The target is a DUF3368 domain-containing protein from Cyanophyceae.

Target sequence: MIVISDTSALANLAVVDHLWLLEVIYEKLIIPESVAREITMATNPQISAIVQLDWIQTRCLSTNGYHLARQLQR

Starting binder sequence: MLRIRLDRENKTATLDRNGRRRVIPFEEAEVLEDPDRRAYALRLPDGTTPAIIFEPGAVQIFVYNKNGEEIVAVTIREVN

Co-folded model of the target and the binder:
């Protein structure tokens, strides 16, 4: 499990139908709420549908939340 | 860990993570290894070529289109 804060990484893989690579490599992803909002507002349905994937979880990652996620090291 | 095995006769790659397996077809495959890195490139039936590079502390992913142009470059830094 890994936290991804780069919206363009997710979008760029999704538009070429290769987002599944991240599922295979990491099993589950965590994305910050700000990233999820950016994705949801995209006009391309390949991008806006990313938040619906069951292996991608949206979390509010404040500074403290980010530190906790790192300490858990999934 | 993710293990990738290539069957070049049947042109399939088996991706195995903790006993969970996914089998994908490929048209061409390249594997490169050196002491610090392991890299896989698989040209898929849709004409694109994902390349995955496993490094200490990072995974890099590139995707090339059917003309060999890089259309995606992503680096994921892993924290321990």
């Amino acid at each position: 499990m890994i936290v991804i804060s780069d919206t363009s990484a997710l979008a760029n893989l999704a538009v070429v139908d290769h987002l599944w690579l991240l599922e295979v490599i990491y099993e589950k992803l965590i994305i910050p709420e700000s990233v999820a909002r950016e994705i949801t507002m995209a006009t391309n349905p390949q991008i806006s549908a990313i938040v619906q994937l069951d292996w991608i979880q949206t979390r509010c990652l404040s500074t403290n939340g980010y530190h906790l996620a790192r300490q858990l090291q999934r | 860990m993710l293990r990738i095995r290539l069957d070049r006769e049947n042109k399939t790659a088996t991706l195995d993570r903790n006993g969970r397996r996914r089998v994908i077809p490929f048209e061409e495959a390249e594997v490169l290894e050196d002491p610090d890195r392991r890299a896989y490139a698989l040209r898929l039936p849709d004409g694109t070529t994902p390349a995955i590079i496993f490094e200490p502390g990072a995974v890099q992913i590139f995707v090339y289109n059917k003309n060999g142009e890089e259309i995606v470059a992503v680096t994921i830094r892993e924290v321990n």

All structures and binding effects described here, however plausible, are computed rather than measured.

Problem: With the starting binder as the reference, what does V63->T + I76->E do?

Solution: The mutant is predicted to bind more weakly and is dropped. In the reference, binder V63 lies against target V16 and H18, and binder I76 against target Y26. The mutant cannot be placed reliably on the target. Polar or charged groups may suit these hydrophobic contacts poorly, but neither substitution can be blamed individually.

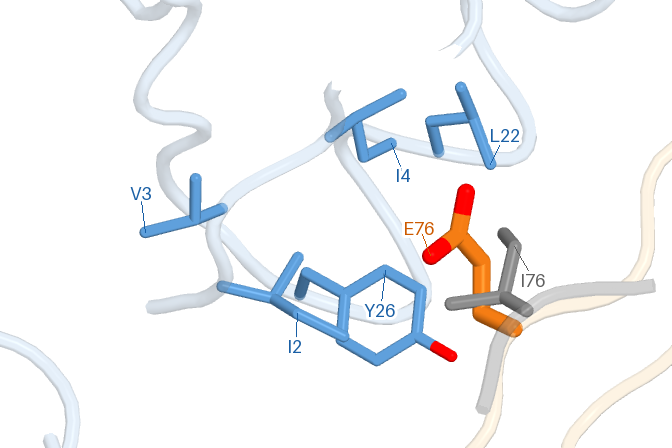
I76->E near target I2, V3, I4, L22 and Y26, with the mutant overlaid on the reference pose (old side chain gray, new one orange, target residues blue). In every panel, a dashed line is a polar contact in that particular model; a bond that most other predictions lack is treated as absent in the text.

Problem: How does the binder respond to D46->N?

Solution: Predicted binding is about the same, so the reference stays. Binder D46, in a loop, only grazes target H18, and the neutral asparagine finds no lasting contact. The charge appears to matter little.

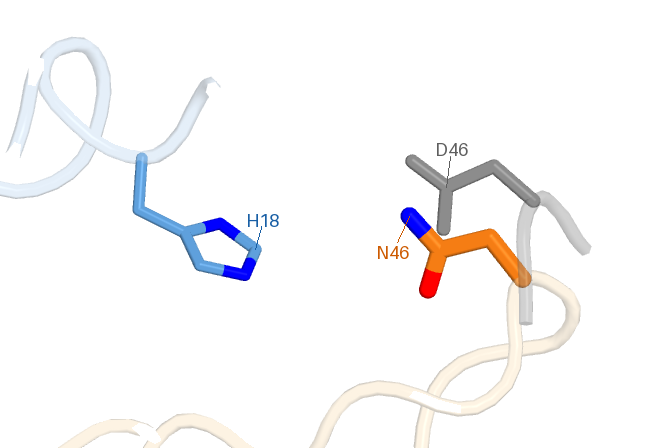
D46->N beside target H18.

Problem: What comes of T48->Y + N80->T?

Solution: The mutant roughly ties with the reference in silico and is not kept. Binder T48, on a strand, touches and hydrogen-bonds to target H18, whereas tyrosine keeps the contact without the bond. At the binder's C-terminus, neither N80 nor T80 steadily engages the target.

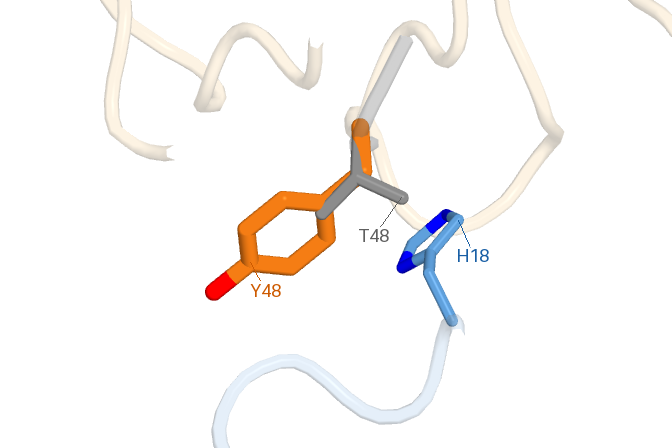
T48->Y beside target H18.

Problem: And T48->Y alone?

Solution: Again there is no clear predicted change, and the binder keeps T48. Tyrosine still rests against target H18, and its larger surface may make up for the lost hydrogen bond. This also suggests that N80->T has little effect.

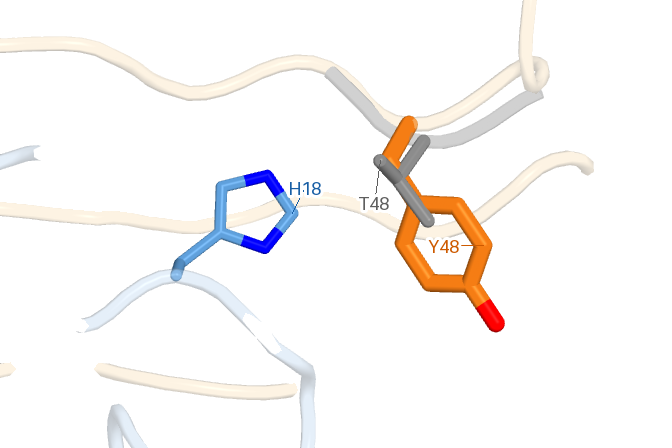
The single substitution T48->Y with target H18.

Problem: How does I24->F + I61->M fare?

Solution: It underperforms in silico and is discarded. Both are strand positions, with binder I24 meeting target W20 and binder I61 meeting target L13 and I25. The mutant's placement is too uncertain to give new contacts. Since both replacements are hydrophobic, shape may be the difficulty at one or both sites.

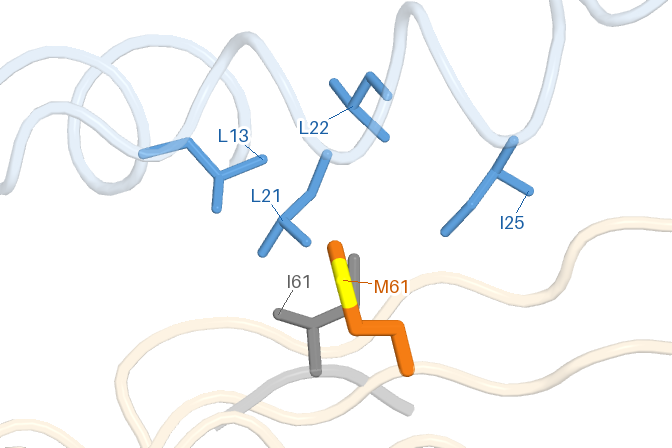
I61->M among target L13, L21, L22 and I25.

Problem: What is the effect of A58->V?

Solution: The mutant is predicted to bind more tightly and becomes the reference. Neither alanine nor valine at this strand position steadily touches the target, so the contacts do not explain the result. Valine generally favors strands and might stabilize the binder's own fold.

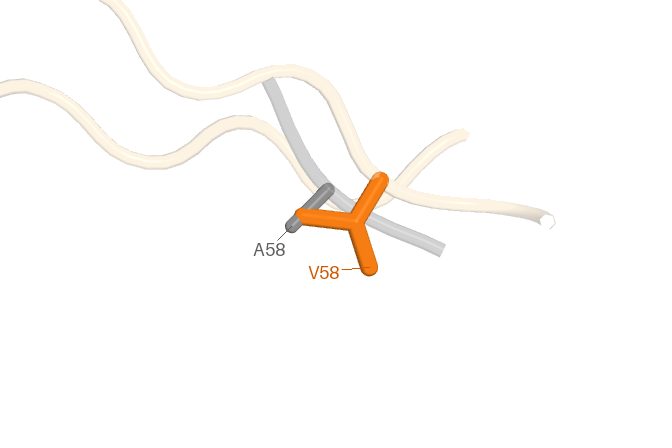
A58->V, with no target residue close enough to draw.

Problem: What happens with R3->K?

Solution: Predicted binding hardly moves, and the reference stands. The substitution preserves the positive charge on the binder's first strand, where neither side chain has a steady partner on the target.

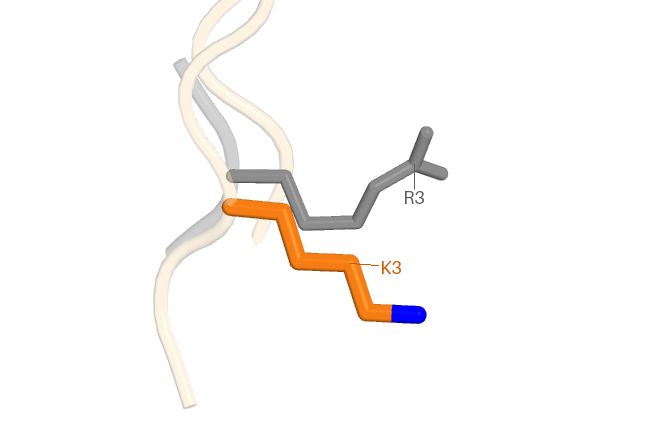
R3->K, with no target residue within drawing range.

Problem: How does L15->F compare with the reference?

Solution: It brings a predicted gain and is carried forward. Both side chains at this strand position lean on target V24, but contacts shift elsewhere. Binder L44 now reaches target W20, and binder I76 reaches target I4. Binder L2 loses target V24, while binder R17 loses its packing against target I25 and E27. The larger ring may help by changing how the binder sits.

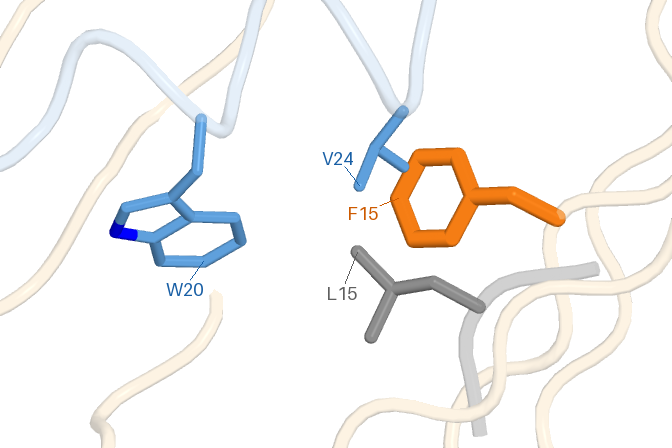
L15->F near target W20 and V24.

Problem: What follows from R17->L + V63->S?

Solution: This mutant is predicted to bind worse and is set aside. Binder R17 hydrogen-bonds to the backbone of target I25 and touches target Y26. Leucine touches target Y26 and E27, but its side chain cannot donate that bond. At binder position 63, serine keeps valine's contact with target H18 and adds a hydrogen bond to it.

Elsewhere, binder L44, T48 and I61 lose their packing with target W20, H18 and L13, respectively, while binder F15 gains target W20 and binder I52 gains target L21. The new interactions apparently fail to repay the losses, though each substitution's share is unknown.

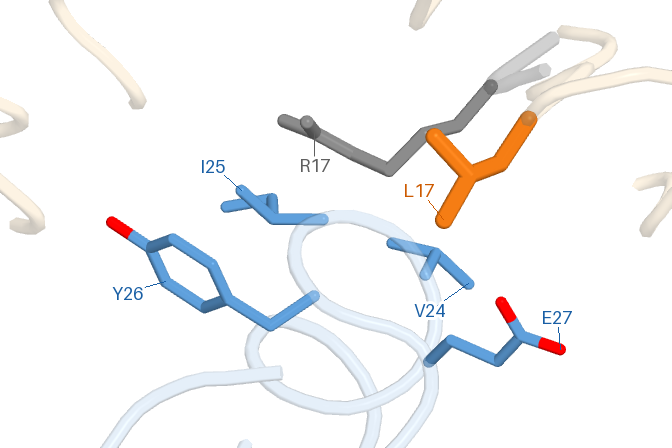
R17->L beside target V24, I25, Y26 and E27.

Problem: What does L2->F do?

Solution: The result is a predicted loss, so leucine stays. Either side chain at this loop position meets target I25, and the contacts offer no clear explanation. The rigid ring may simply fit less well.

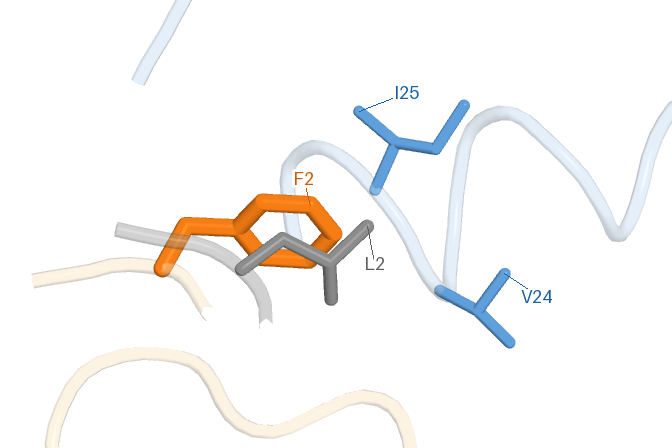
L2->F near target V24 and I25.

Problem: How does F15->Y + I52->M turn out?

Solution: It is predicted to bind far more weakly and is rejected. Binder position 15 still meets target V24, and binder position 52 still meets target I25. Binder I61 gains target I25, while binder V59 loses target Y26. These shifts hardly account for so large a drop. Burying a hydroxyl or ordering a flexible methionine could be costly, but the pair does not separate these possibilities.

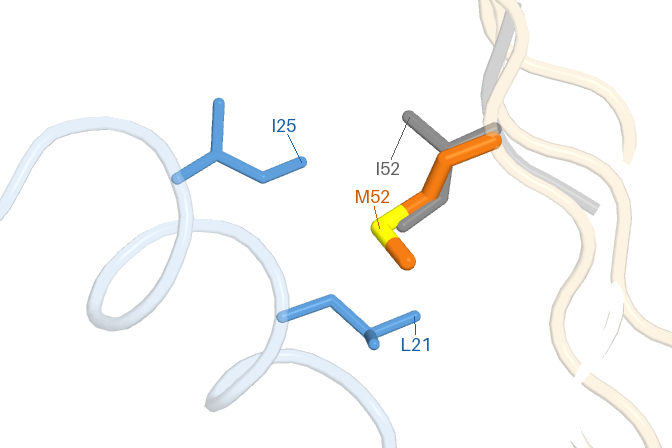
I52->M near target L21 and I25.

Problem: What about V63->I + I71->L?

Solution: The mutant outperforms the reference in silico and replaces it. Binder I63 keeps valine's contact with target H18 and also reaches target L13. On the adjacent strand, binder L71 only brushes target V16, which isoleucine meets more fully, and binder V59 loses target Y26. Added hydrophobic packing at binder position 63 is a plausible cause, although neither substitution is tested alone.

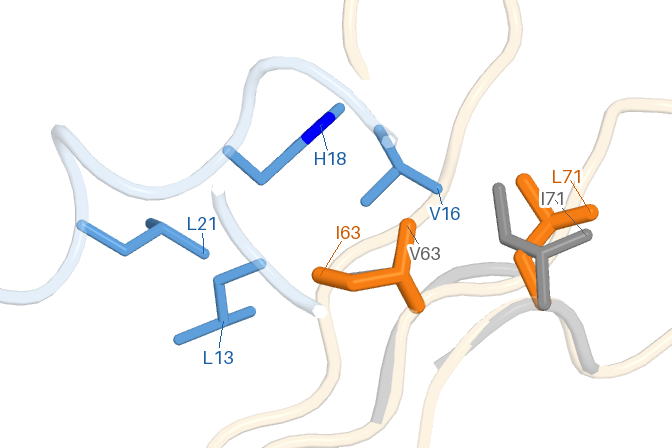
V63->I + I71->L near target L13, V16, H18 and L21, with the old binder overlaid on the new pose.

Problem: What results from R20->D + D46->Q?

Solution: Predicted binding stays about level, and the reference is retained. Binder R20 forms a salt bridge with target E27, whereas aspartate keeps the contact but puts like charges close together. Binder position 46 skims target H18 either way. The expected penalty does not show, perhaps because water screens these charges.

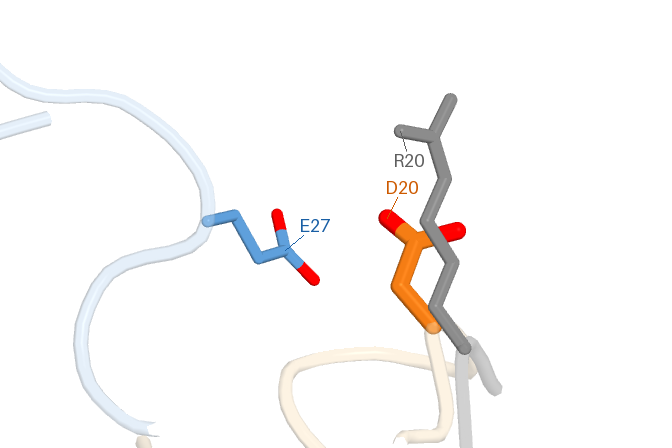
R20->D beside target E27.

Problem: How does the binder fare with P50->W?

Solution: It underperforms by a wide margin in silico, so proline remains. Binder P50, in a strand, sits against target L21. Tryptophan touches target H18, W20 and L21 and hydrogen-bonds to that histidine. However, binder L44 loses target W20, and binder R20 leaves target E27 for a salt bridge with target E23. Binder R17 gains packing with target I25, and binder N18 a hydrogen bond to target E27. The bulky ring may force a poorer overall fit despite its extra contacts.

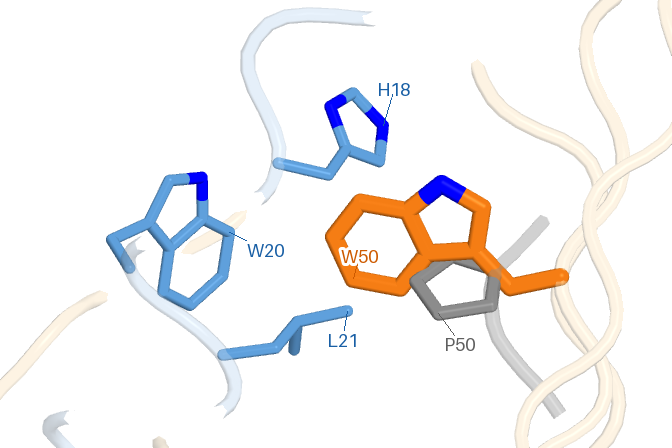
P50->W among target H18, W20 and L21.

Problem: What is the outcome of V72->A + V79->P?

Solution: Predicted to bind better, this mutant becomes the reference. Binder V72, on a strand, rests against target N12 and V16, which alanine scarcely reaches. In the binder's tail, V79 only grazes target I2, V3 and Q73, whereas proline settles against target I2 and Q73. Binder I76 loses target I4. Proline may steady the tail, or alanine may relieve crowding, but the credit cannot be assigned.

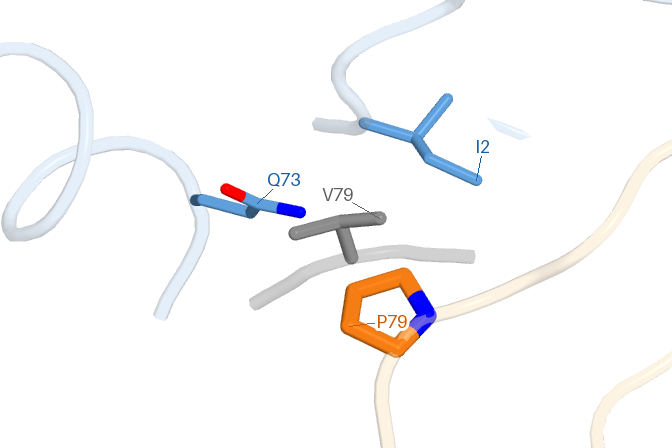
V79->P beside target I2 and Q73.

Problem: What difference does R8->Y make?

Solution: Predicted binding is essentially unchanged, and the substitution is not adopted. Neither residue in this binder loop holds a steady target contact. Binder P79 loses target Q73 at no evident cost.

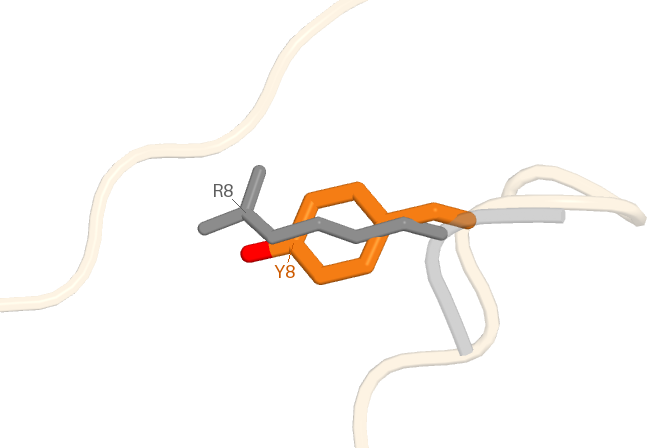
R8->Y, with no target residue near enough to show.

Problem: Which design is best overall?

Solution: The binder carrying L15->F + A58->V + V63->I + I71->L + V72->A + V79->P is predicted to bind far better than the starting one, and its interface is modelled with confidence.

Its sequence: MLRIRLDRENKTATFDRNGRRRVIPFEEAEVLEDPDRRAYALRLPDGTTPAIIFEPGVVQIFIYNKNGEELAAVTIREPN

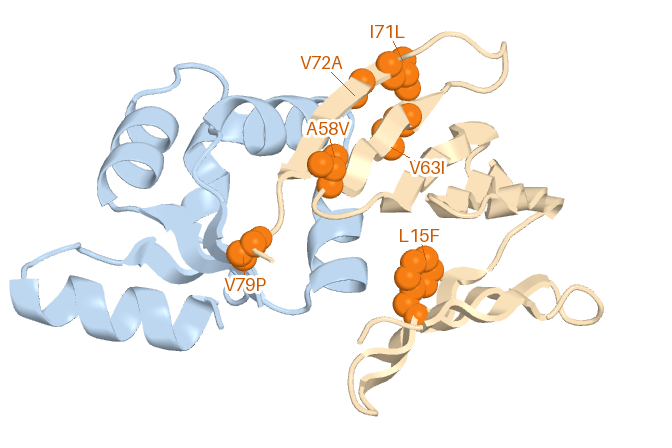
The whole final complex, with the target pale blue, the binder pale orange and the side chains that differ from the start as orange spheres.

Problem: What does this target want from a binder?

Solution: The predictions favor strands that lay well-fitted hydrophobic side chains against the target's helices. Binder F15 covers target V24, binder L2 and I52 meet target I25, and binder I24 and L44 meet target W20. Compact binder P50 sits on target L21. Binder I61, I63 and V74 gather around target L13, with binder L71 at target V16. Phenylalanine at binder position 15 and valine at 58, which has no steady target contact, each give a predicted gain alone. Binder I63 with L71, and A72 with P79, are supported only as pairs.

The favored model also has hydrogen bonds from binder R17 to the target I25 backbone, binder T48 to target H18 and binder E78 to target Y26, plus a salt bridge from binder R22 to target E23. Of these binder residues, T48 tolerates tyrosine, while R22 and E78 are untested. Binder I76 adds nonpolar contact with target Y26, as does binder P79 with target I2.

The predictions disfavor phenylalanine at binder position 2 and, strongly, tryptophan at 50. They also disfavor the pairs that combine a polar residue at 63 with glutamate at 76 or leucine at 17, and those that combine methionine at 52 or 61 with a different aromatic at 15 or 24. Fit appears to count for more than added bulk or extra hydrogen bonds.